# Side-chain swaps in a minibinder against thioredoxin

A site made largely of loops poses a mixed chemical problem. This one, on thioredoxin from Roseateles, presented a tryptophan, prolines and an isoleucine among serines, charged side chains and exposed backbone. A binder had to cover the nonpolar surface while replacing the hydrogen bonds that the polar groups would otherwise make with water.

Target sequence: MLITCPHCLTKNRVPDERATQDPVCGQCGQALLSGAVLALDEANFDRVVTGSELPVLVDFWAPWCGPCRSMAPQFELAARQLNGQALFVKVNSDEAQRLSQRYAIRSIPTLIQLRGGQEVQRVSGALQARQIIDWLR

Starting minibinder, 91 residues: GRRLRRVEREFRRRFRERLGEEILRSFEIEYRELRLPDRRIRYIITVLDLITGLYLGAALVLPEGDRDFDRHVDRWFEDFLDDIEDLVRRR

Co-folded model of the target and the binder:
């Protein structure tokens, strides 16, 4: 599968069977699929999202949103559990106004599932890790 | 300020008109304003659905003294109430 390194933006080919074996970027040596939530912005969102063959789950949040902050640990738990099966991304909607406008973000938190860079599903409101995982099924 | 109180009054009125008094009472709603650099104000509405425990929040940033305040706020309310209506449907 193709995965764009979130750190240096180099495209990497990762054999599917190695996706859970801590693959590293051939260019910069940093982790490609660590089970961590990726904080993306307008500079790197498109390259990482469109450069991934995995489903991408995007959490649109903001610092003023208490429920967004309460959901963050649940999103992180889901990311670790689904490592190698989906990329988990967060976007600060205050700092990424063009992305927020493109996805018509009207309230937060909003979770958007992308496949091949295209939105297939969304849900608004804070969820627990189990709900996030079940929603992806 | 004065504009925040107007946001609160008009949002509750529009909420009531679209979704009814019973549904309005099933939410806890908070209203905040934050002063930003460059003489801008962020208005924030957050809602907690008391039945499901789900939260939603929305914000609108306007210049201080914006002449189109009512028009921008009306559009903002329509968008946010659409999302709240969807949240109610998920009950």
């Amino acid at each position: 599968m193709l995965i764009t390194c979130p750190h240096c933006l180099t495209k990497n080919r990762v054999p599917d069977e190695r996706a859970t074996q801590d693959p590293v970027c051939g260019q910069c040596g940093q982790a490609l699929l660590s089970g961590a939530v990726l904080a993306l912005d307008e500079a790197n969102f498109d390259r990482v999202v469109t450069g991934s063959e995995l489903p991408v789950l995007v959490d649109f949040w903001a610092p003023w949103c208490g429920p967004c902050r309460s959901m963050a640990p649940q999103f992180e738990l889901a990311a670790r559990q689904l490592n190698g099966q989906a990329l988990f991304v967060k976007v600060n909607s205050d700092e990424a106004q063009r992305l927020s406008q493109r996805y018509a973000i009207r309230s937060i938190p909003t979770l958007i599932q992308l496949r091949g860079g295209q939105e297939v599903q969304r849900v608004s409101g804070a969820l627990q890790a189990r709900q996030i995982i079940d929603w992806l099924r | 300020g004065r504009r925040l109180r107007r946001v609160e009054r008009e949002f509750r009125r529009r909420f009531r008109e679209r979704l009814g008094e019973e549904i309005l009472r099933s939410f806890e709603i908070e209203y905040r304003e934050l002063r930003l650099p460059d003489r801008r104000i962020r208005y924030i509405i957050t809602v907690l659905d008391l039945i499901t425990g789900l939260y939603l929040g929305a914000a609108l940033v306007l210049p201080e003294g914006d002449r189109d305040f009512d028009r921008h706020v009306d559009r903002w309310f329509e968008d946010f109430l659409d999302d709240i209506e969807d949240l109610v449907r998920r009950r």

All structures and binding outcomes here were computed by prediction, and none was measured. Every swap was made in the binder, and each variant was built on and compared with the incumbent, the best design up to that point.

1. The first variant put glutamate in place of Asp83, a third-helix residue that formed a salt bridge with target Arg106 and hydrogen bonds with target Ser107. If this swap was made, the prediction went, the binder would bind worse. No reliable pose emerged. Since the charge was unchanged, the extra methylene may have carried the carboxylate past its partners.

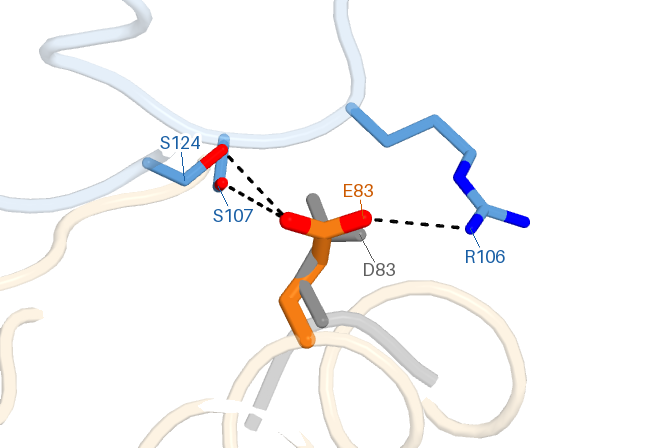
Glutamate in place of Asp83 near target Arg106 and Ser107, with the old side chain gray, the new one orange and target residues blue. In every panel, a dashed line is a polar contact in that particular model; only those that persist from model to model count as bonds in the text.

2. Next came tryptophan in place of Gly57, whose backbone, on the third strand, hydrogen-bonded to that of target Ile108. Checked in silico, it looked like a large downgrade. The binder could not be placed with confidence, probably because the indole ring found no room so close to the target.

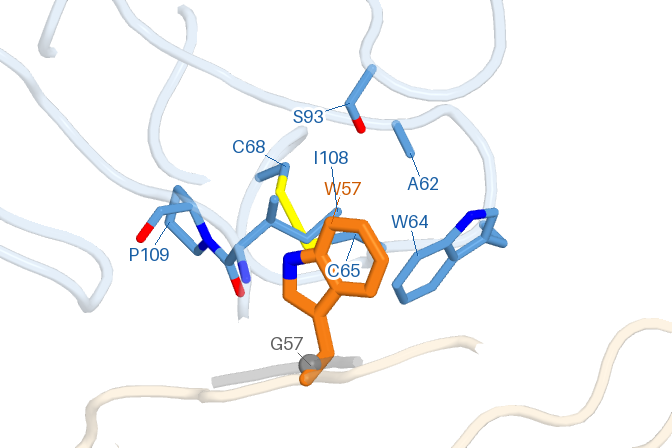
Tryptophan in place of Gly57, laid onto the incumbent's pose near target Trp64, Cys65 and Ile108.

3. Glutamine went in place of Ile44, which lay against target Trp64 from the second strand. Predicted engagement of the target waned. The pose was uncertain, but a polar amide was plausibly a poorer partner for the ring than a branched hydrocarbon.

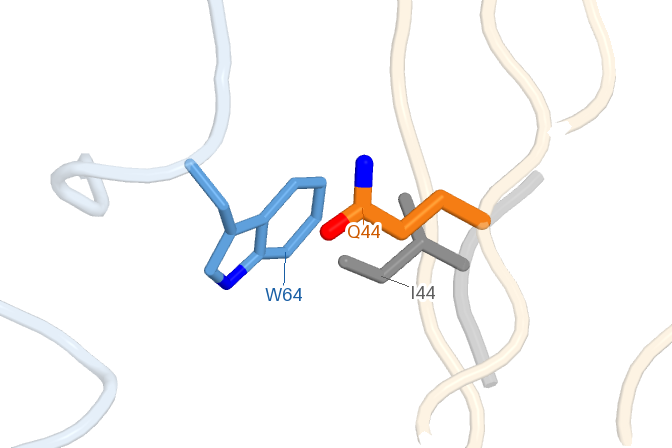
Glutamine in place of Ile44, beside target Trp64.

4. This variant had lysine in place of Ala58, a third-strand residue resting on target Ser107. With that swap, the binder was expected to bind far worse. No dependable complex was obtained. A long, positive side chain may have been unwelcome beside target Arg106.

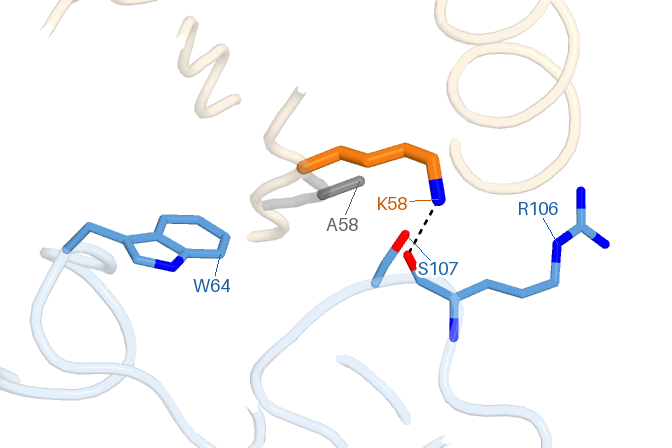
Lysine in place of Ala58, near target Trp64, Arg106 and Ser107.

5. Glutamate went in place of both Thr46, which had no stable target contact from the second strand, and Phe80, which touched target Ser107 from the third helix. In silico, the pair looked like an upgrade, and it became the incumbent. Glu46 hydrogen-bonded to the backbone of target Gly66 and lay against target Pro67, while Glu80 hydrogen-bonded to target Ser107. Binder Tyr55 also gained contact with target Gly66. The added hydrogen bonds probably helped, though this comparison could not divide the credit between the swaps.

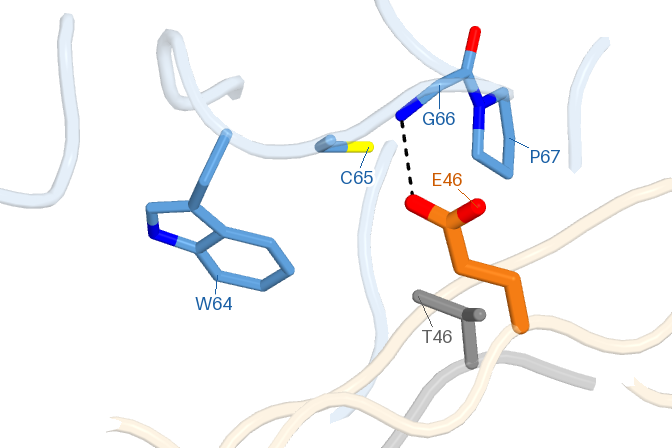
Glutamate in place of Thr46, near target Gly66 and Pro67.

6. Proline went in place of Tyr55, a third-strand residue that touched target Gly66 and Pro67 and shared a backbone hydrogen bond with target Ala126. Modelled engagement waned sharply, leaving no trustworthy pose. Proline lacks an amide hydrogen and restricts the backbone, so it probably disrupted the strand's pairing with the target.

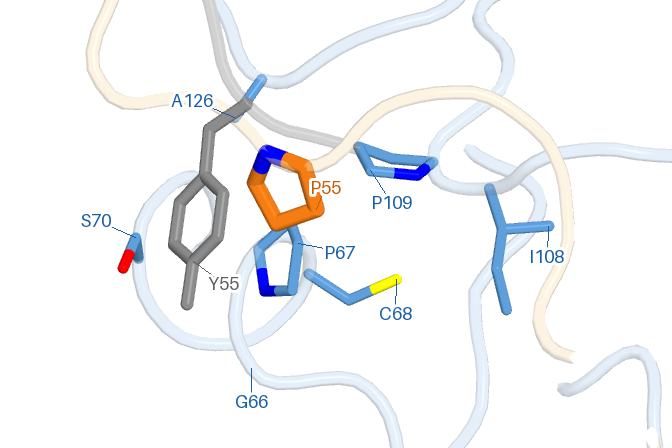
Proline in place of Tyr55, laid onto the incumbent's pose near target Gly66, Pro67 and Ala126.

7. Valine in place of Leu56, a third-strand contact for target Ser107 and Gly125, came with tryptophan in place of Asp83, the partner of target Arg106 and Ser107. If both were made, the binder was predicted to bind about equally well, so the incumbent stayed. Val56 added target Ile108, and Trp83 lay against target Ser124. The salt bridge disappeared, as did contacts from binder Asp79, Glu80 and Arg90. New packing may have offset those losses.

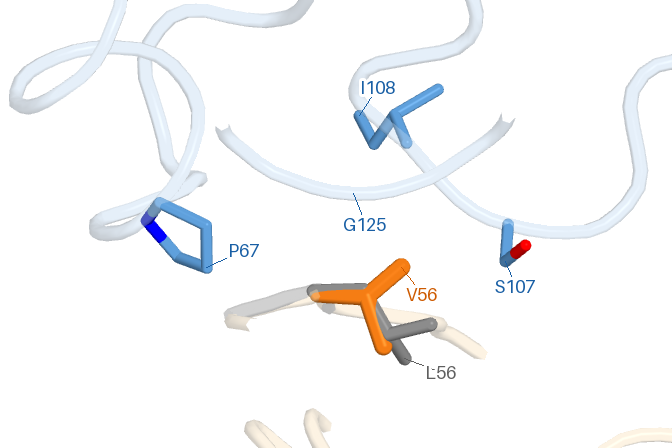
Valine in place of Leu56, near target Ser107, Ile108 and Gly125.

8. Isoleucine went in place of Leu54, which only grazed target Ala126 and Leu127 from the third strand. The computed check showed an upgrade, and the swap was carried forward. Ile54 settled against target Gly125. Branching nearer the backbone suits a strand and may have fitted this surface more closely.

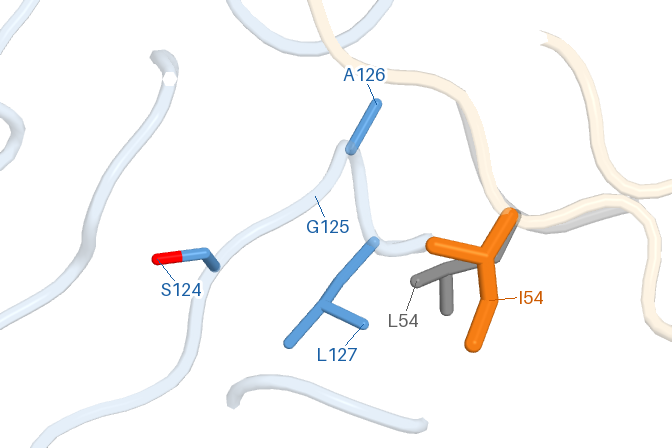
Isoleucine in place of Leu54, near target Gly125, Ala126 and Leu127.

9. Methionine in place of Leu56, which touched target Ser107 and Gly125, was paired with lysine in place of Ala58, which now just brushed target Trp64, Arg106 and Ser107. Predicted engagement waned. Met56 kept only target Ser107, and Lys58 pressed against the likewise positive target Arg106. Binder Ile54, Glu80 and Asp83 each lost an interaction. Repulsion would fit both Lys58 variants, although methionine's share was unresolved.

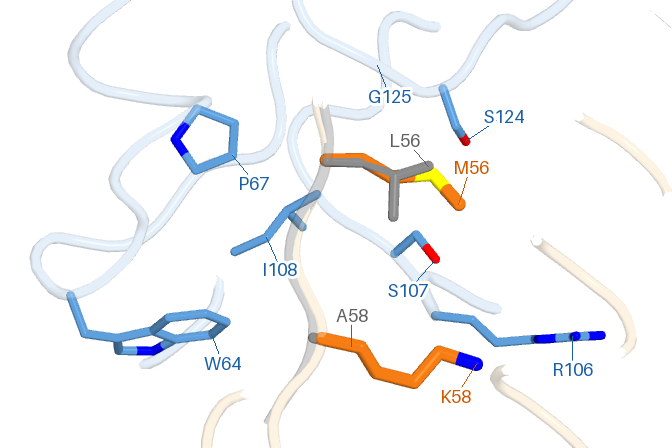
Methionine in place of Leu56 and lysine in place of Ala58, near target Arg106, Ser107 and Gly125.

10. Leucine went in place of Gly57, the backbone partner of target Ile108, and threonine in place of Arg90, which hydrogen-bonded from the third helix to the backbone of target Ser124. With both swaps, the binder was expected to bind far worse. Leu57 kept its backbone bond and touched target Trp64, Cys65, Pro67 and Ile108, but Thr90 made no lasting contact, and binder Arg32 and Glu46 lost their holds on the target. Crowding by leucine, the missing arginine, or both could have been responsible.

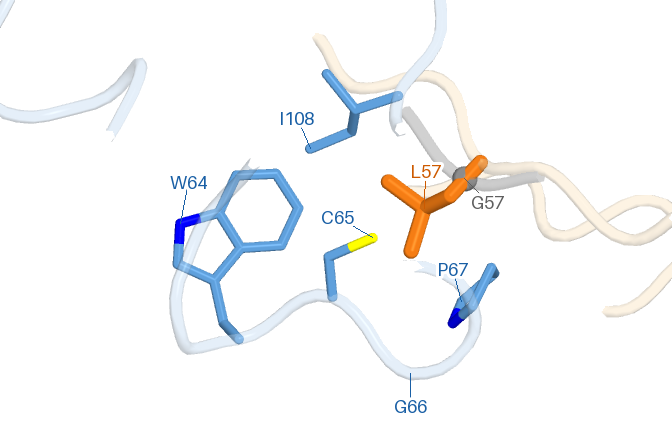
Leucine in place of Gly57, near target Trp64, Cys65, Pro67 and Ile108.

11. Glutamine went in place of Glu46, which met the backbone of target Gly66 and the ring of target Pro67. Checked in silico, it looked like a large downgrade, with no convincing pose. The two side chains are similar in size, which suggested that the carboxylate mattered, perhaps as a stronger acceptor for a backbone amide.

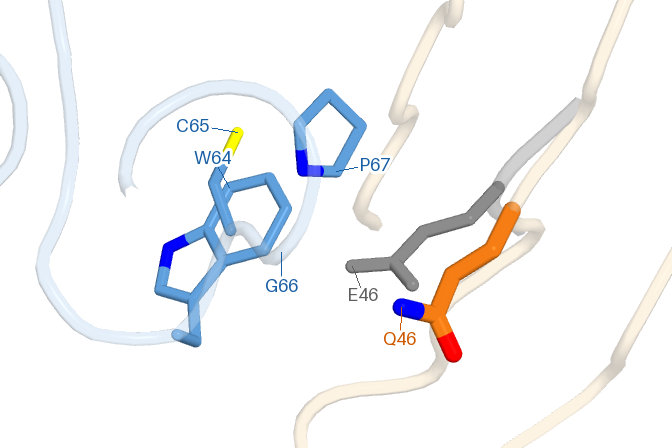
Glutamine in place of Glu46, laid onto the incumbent's pose near target Gly66 and Pro67.

12. This variant carried aspartate in place of Arg90, the hydrogen-bond partner of the backbone at target Ser124. Computed engagement waned. Asp90 found no consistent contact, probably because a short acid could neither reach a backbone carbonyl nor donate a hydrogen bond to it.

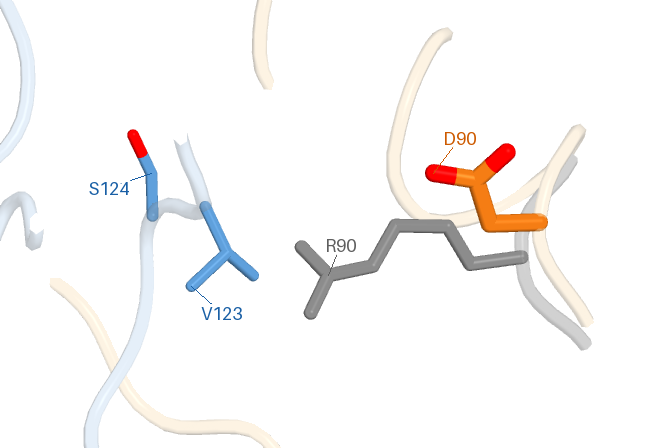
Aspartate in place of Arg90, near target Val123 and Ser124.

13. Tryptophan in place of Asp83 was then tried alone, removing the acid that held target Arg106 and Ser107. If only this swap was made, predicted binding was far worse. Trp83 merely leaned on target Ser107, and binder Ile54 and Glu80 lost contacts too. Losing the polar network was the likely cost. Val56 may have compensated in variant 7, but that design also differed at binder position 54.

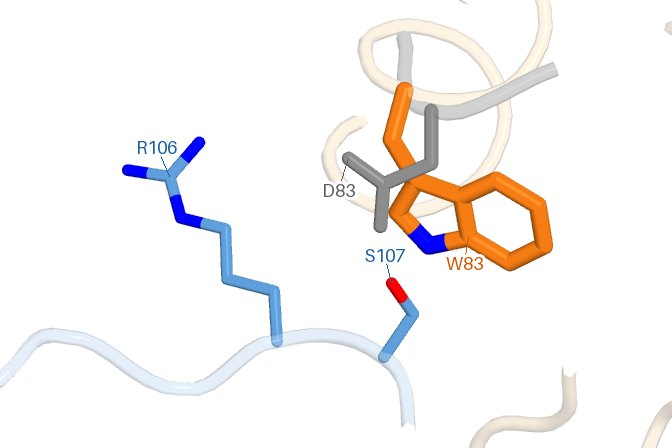
Tryptophan in place of Asp83, near target Arg106 and Ser107.

14. Methionine in place of Leu34, a first-strand residue that skimmed target Trp64, accompanied glutamate in place of Arg90, which bonded to the backbone of target Ser124. In silico, the combination looked like a downgrade. Met34 packed against target Trp64, while Glu90 held nothing steadily. The lost hydrogen bond was a plausible cause, as in variant 12, though neither swap was isolated.

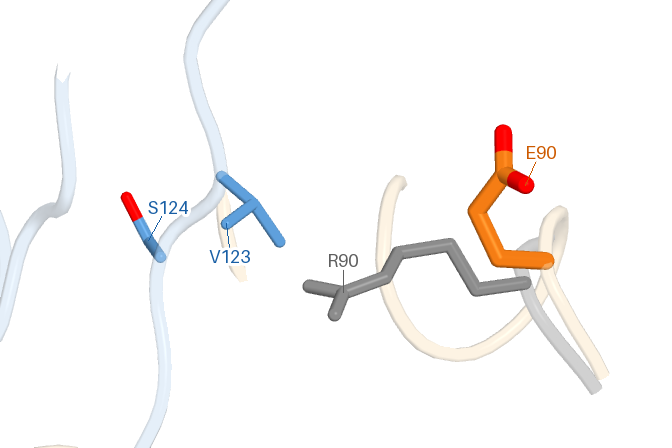
Glutamate in place of Arg90, near target Val123 and Ser124.

15. Proline went in place of Arg32, which reached from the first strand to hydrogen-bond with the backbone of target Trp64. Predicted engagement fell steeply, and the binder's placement became uncertain. Proline could not donate that bond and may also have distorted the strand.

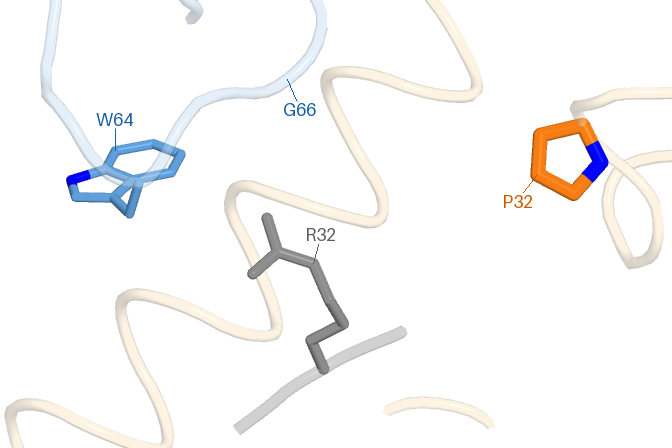
Proline in place of Arg32, laid onto the incumbent's pose near target Trp64 and Gly66.

16. Next was valine in place of Ile44, the second-strand contact for target Trp64. With this swap, the binder was expected to bind about equally well, and isoleucine stayed. Val44 still lay against the ring. Alongside the glutamine result, this suggested that nonpolar character mattered more than exact size.

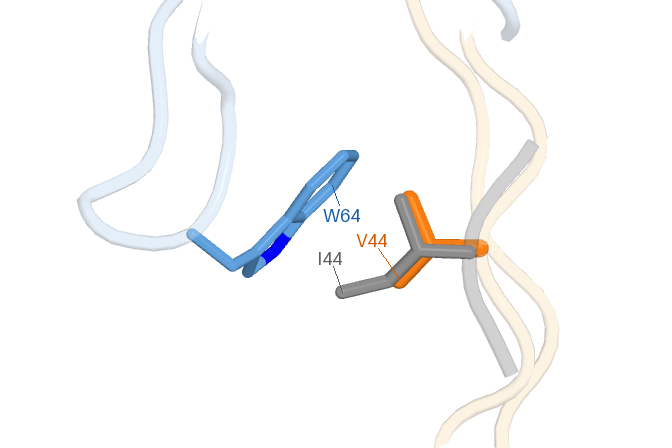
Valine in place of Ile44, beside target Trp64.

17. Valine went in place of Gly57, whose backbone paired with target Ile108. Checked in silico, it looked like a wash, and glycine stayed. Val57 preserved the bond and touched target Trp64, Cys65 and Pro67, while binder Glu46 lost its contacts. The position apparently had room for a modest side chain, whose packing may have repaid what it displaced.

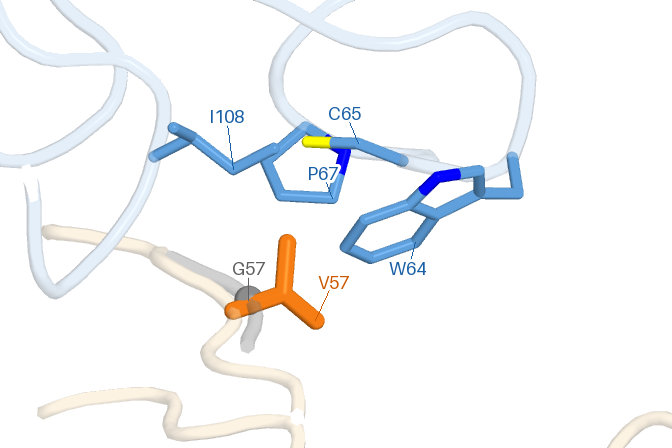
Valine in place of Gly57, near target Trp64, Cys65, Pro67 and Ile108.

18. Alanine went in place of Tyr55, which lay against target Gly66 and Pro67 and paired with the backbone of target Ala126. Modelled engagement intensified greatly, and this variant became the incumbent. Ala55 retained the backbone bond and the contact with target Pro67. No new contact explained the gain, though a smaller side chain may have let the strand sit more comfortably.

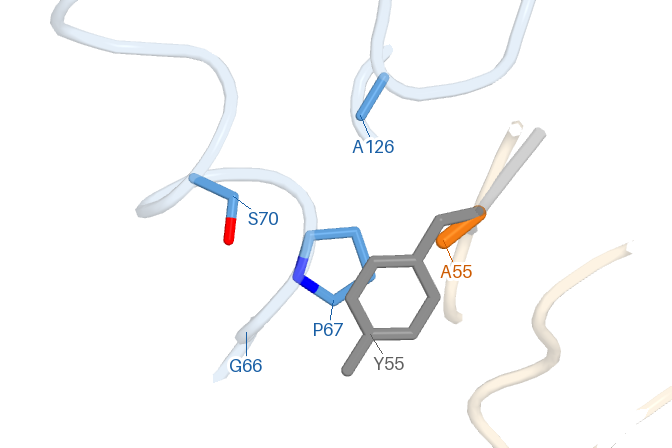
Alanine in place of Tyr55, near target Gly66, Pro67 and Ala126.

19. Leucine went in place of Val88, a third-helix residue without a persistent target contact. If this swap was made, the binder was predicted to bind about equally well, so valine stayed. Leu88 also made no regular contact, which probably explained the indifference.

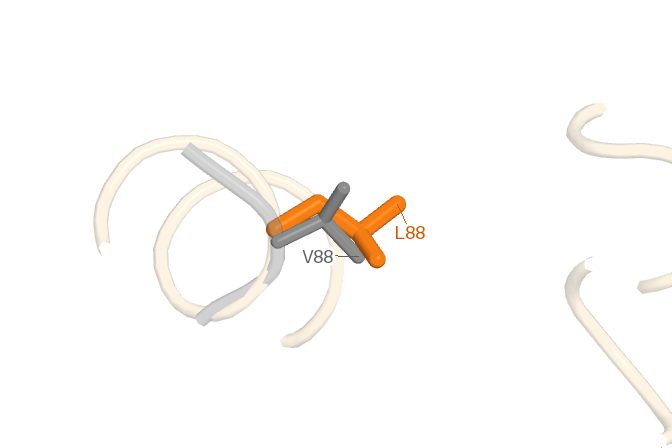
Leucine in place of Val88, with no target residue close enough to draw.

The best design overall was variant 18, with glutamate in place of Thr46 and Phe80, isoleucine in place of Leu54 and alanine in place of Tyr55. It was predicted to bind far better than the starting design, and its interface was modelled with confidence.

Final sequence: GRRLRRVEREFRRRFRERLGEEILRSFEIEYRELRLPDRRIRYIIEVLDLITGIALGAALVLPEGDRDFDRHVDRWFEDELDDIEDLVRRR

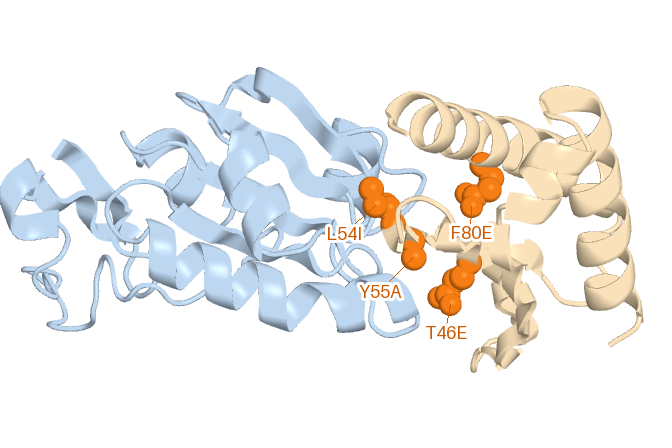
The whole final complex, with the target pale blue, the binder pale orange and side chains that differ from the start as orange spheres.

The predictions favored a binder whose third strand made backbone hydrogen bonds from positions 55 and 57 to target Ala126 and Ile108. That strand did best with isoleucine at 54 and alanine at 55, while glycine or valine served at 57. Around target Trp64, they favored a branched nonpolar residue at binder position 44 and retention of binder Arg32. Binder Ala59 and Arg42 also touched that tryptophan, the latter forming a salt bridge with target Asp94, but neither was varied.

The favored polar contacts came from binder Glu46 to the backbone of target Gly66, binder Asp83 to target Arg106 and Ser107, and binder Arg90 to the backbone of target Ser124. Binder Glu80 joined in at target Ser107 but was never tested alone. On the binder, the predictions argued against proline at 32 or 55, glutamine at 44 or 46, large side chains at 57, lysine at 58, an acid at 90, and replacing Asp83 by itself with something larger.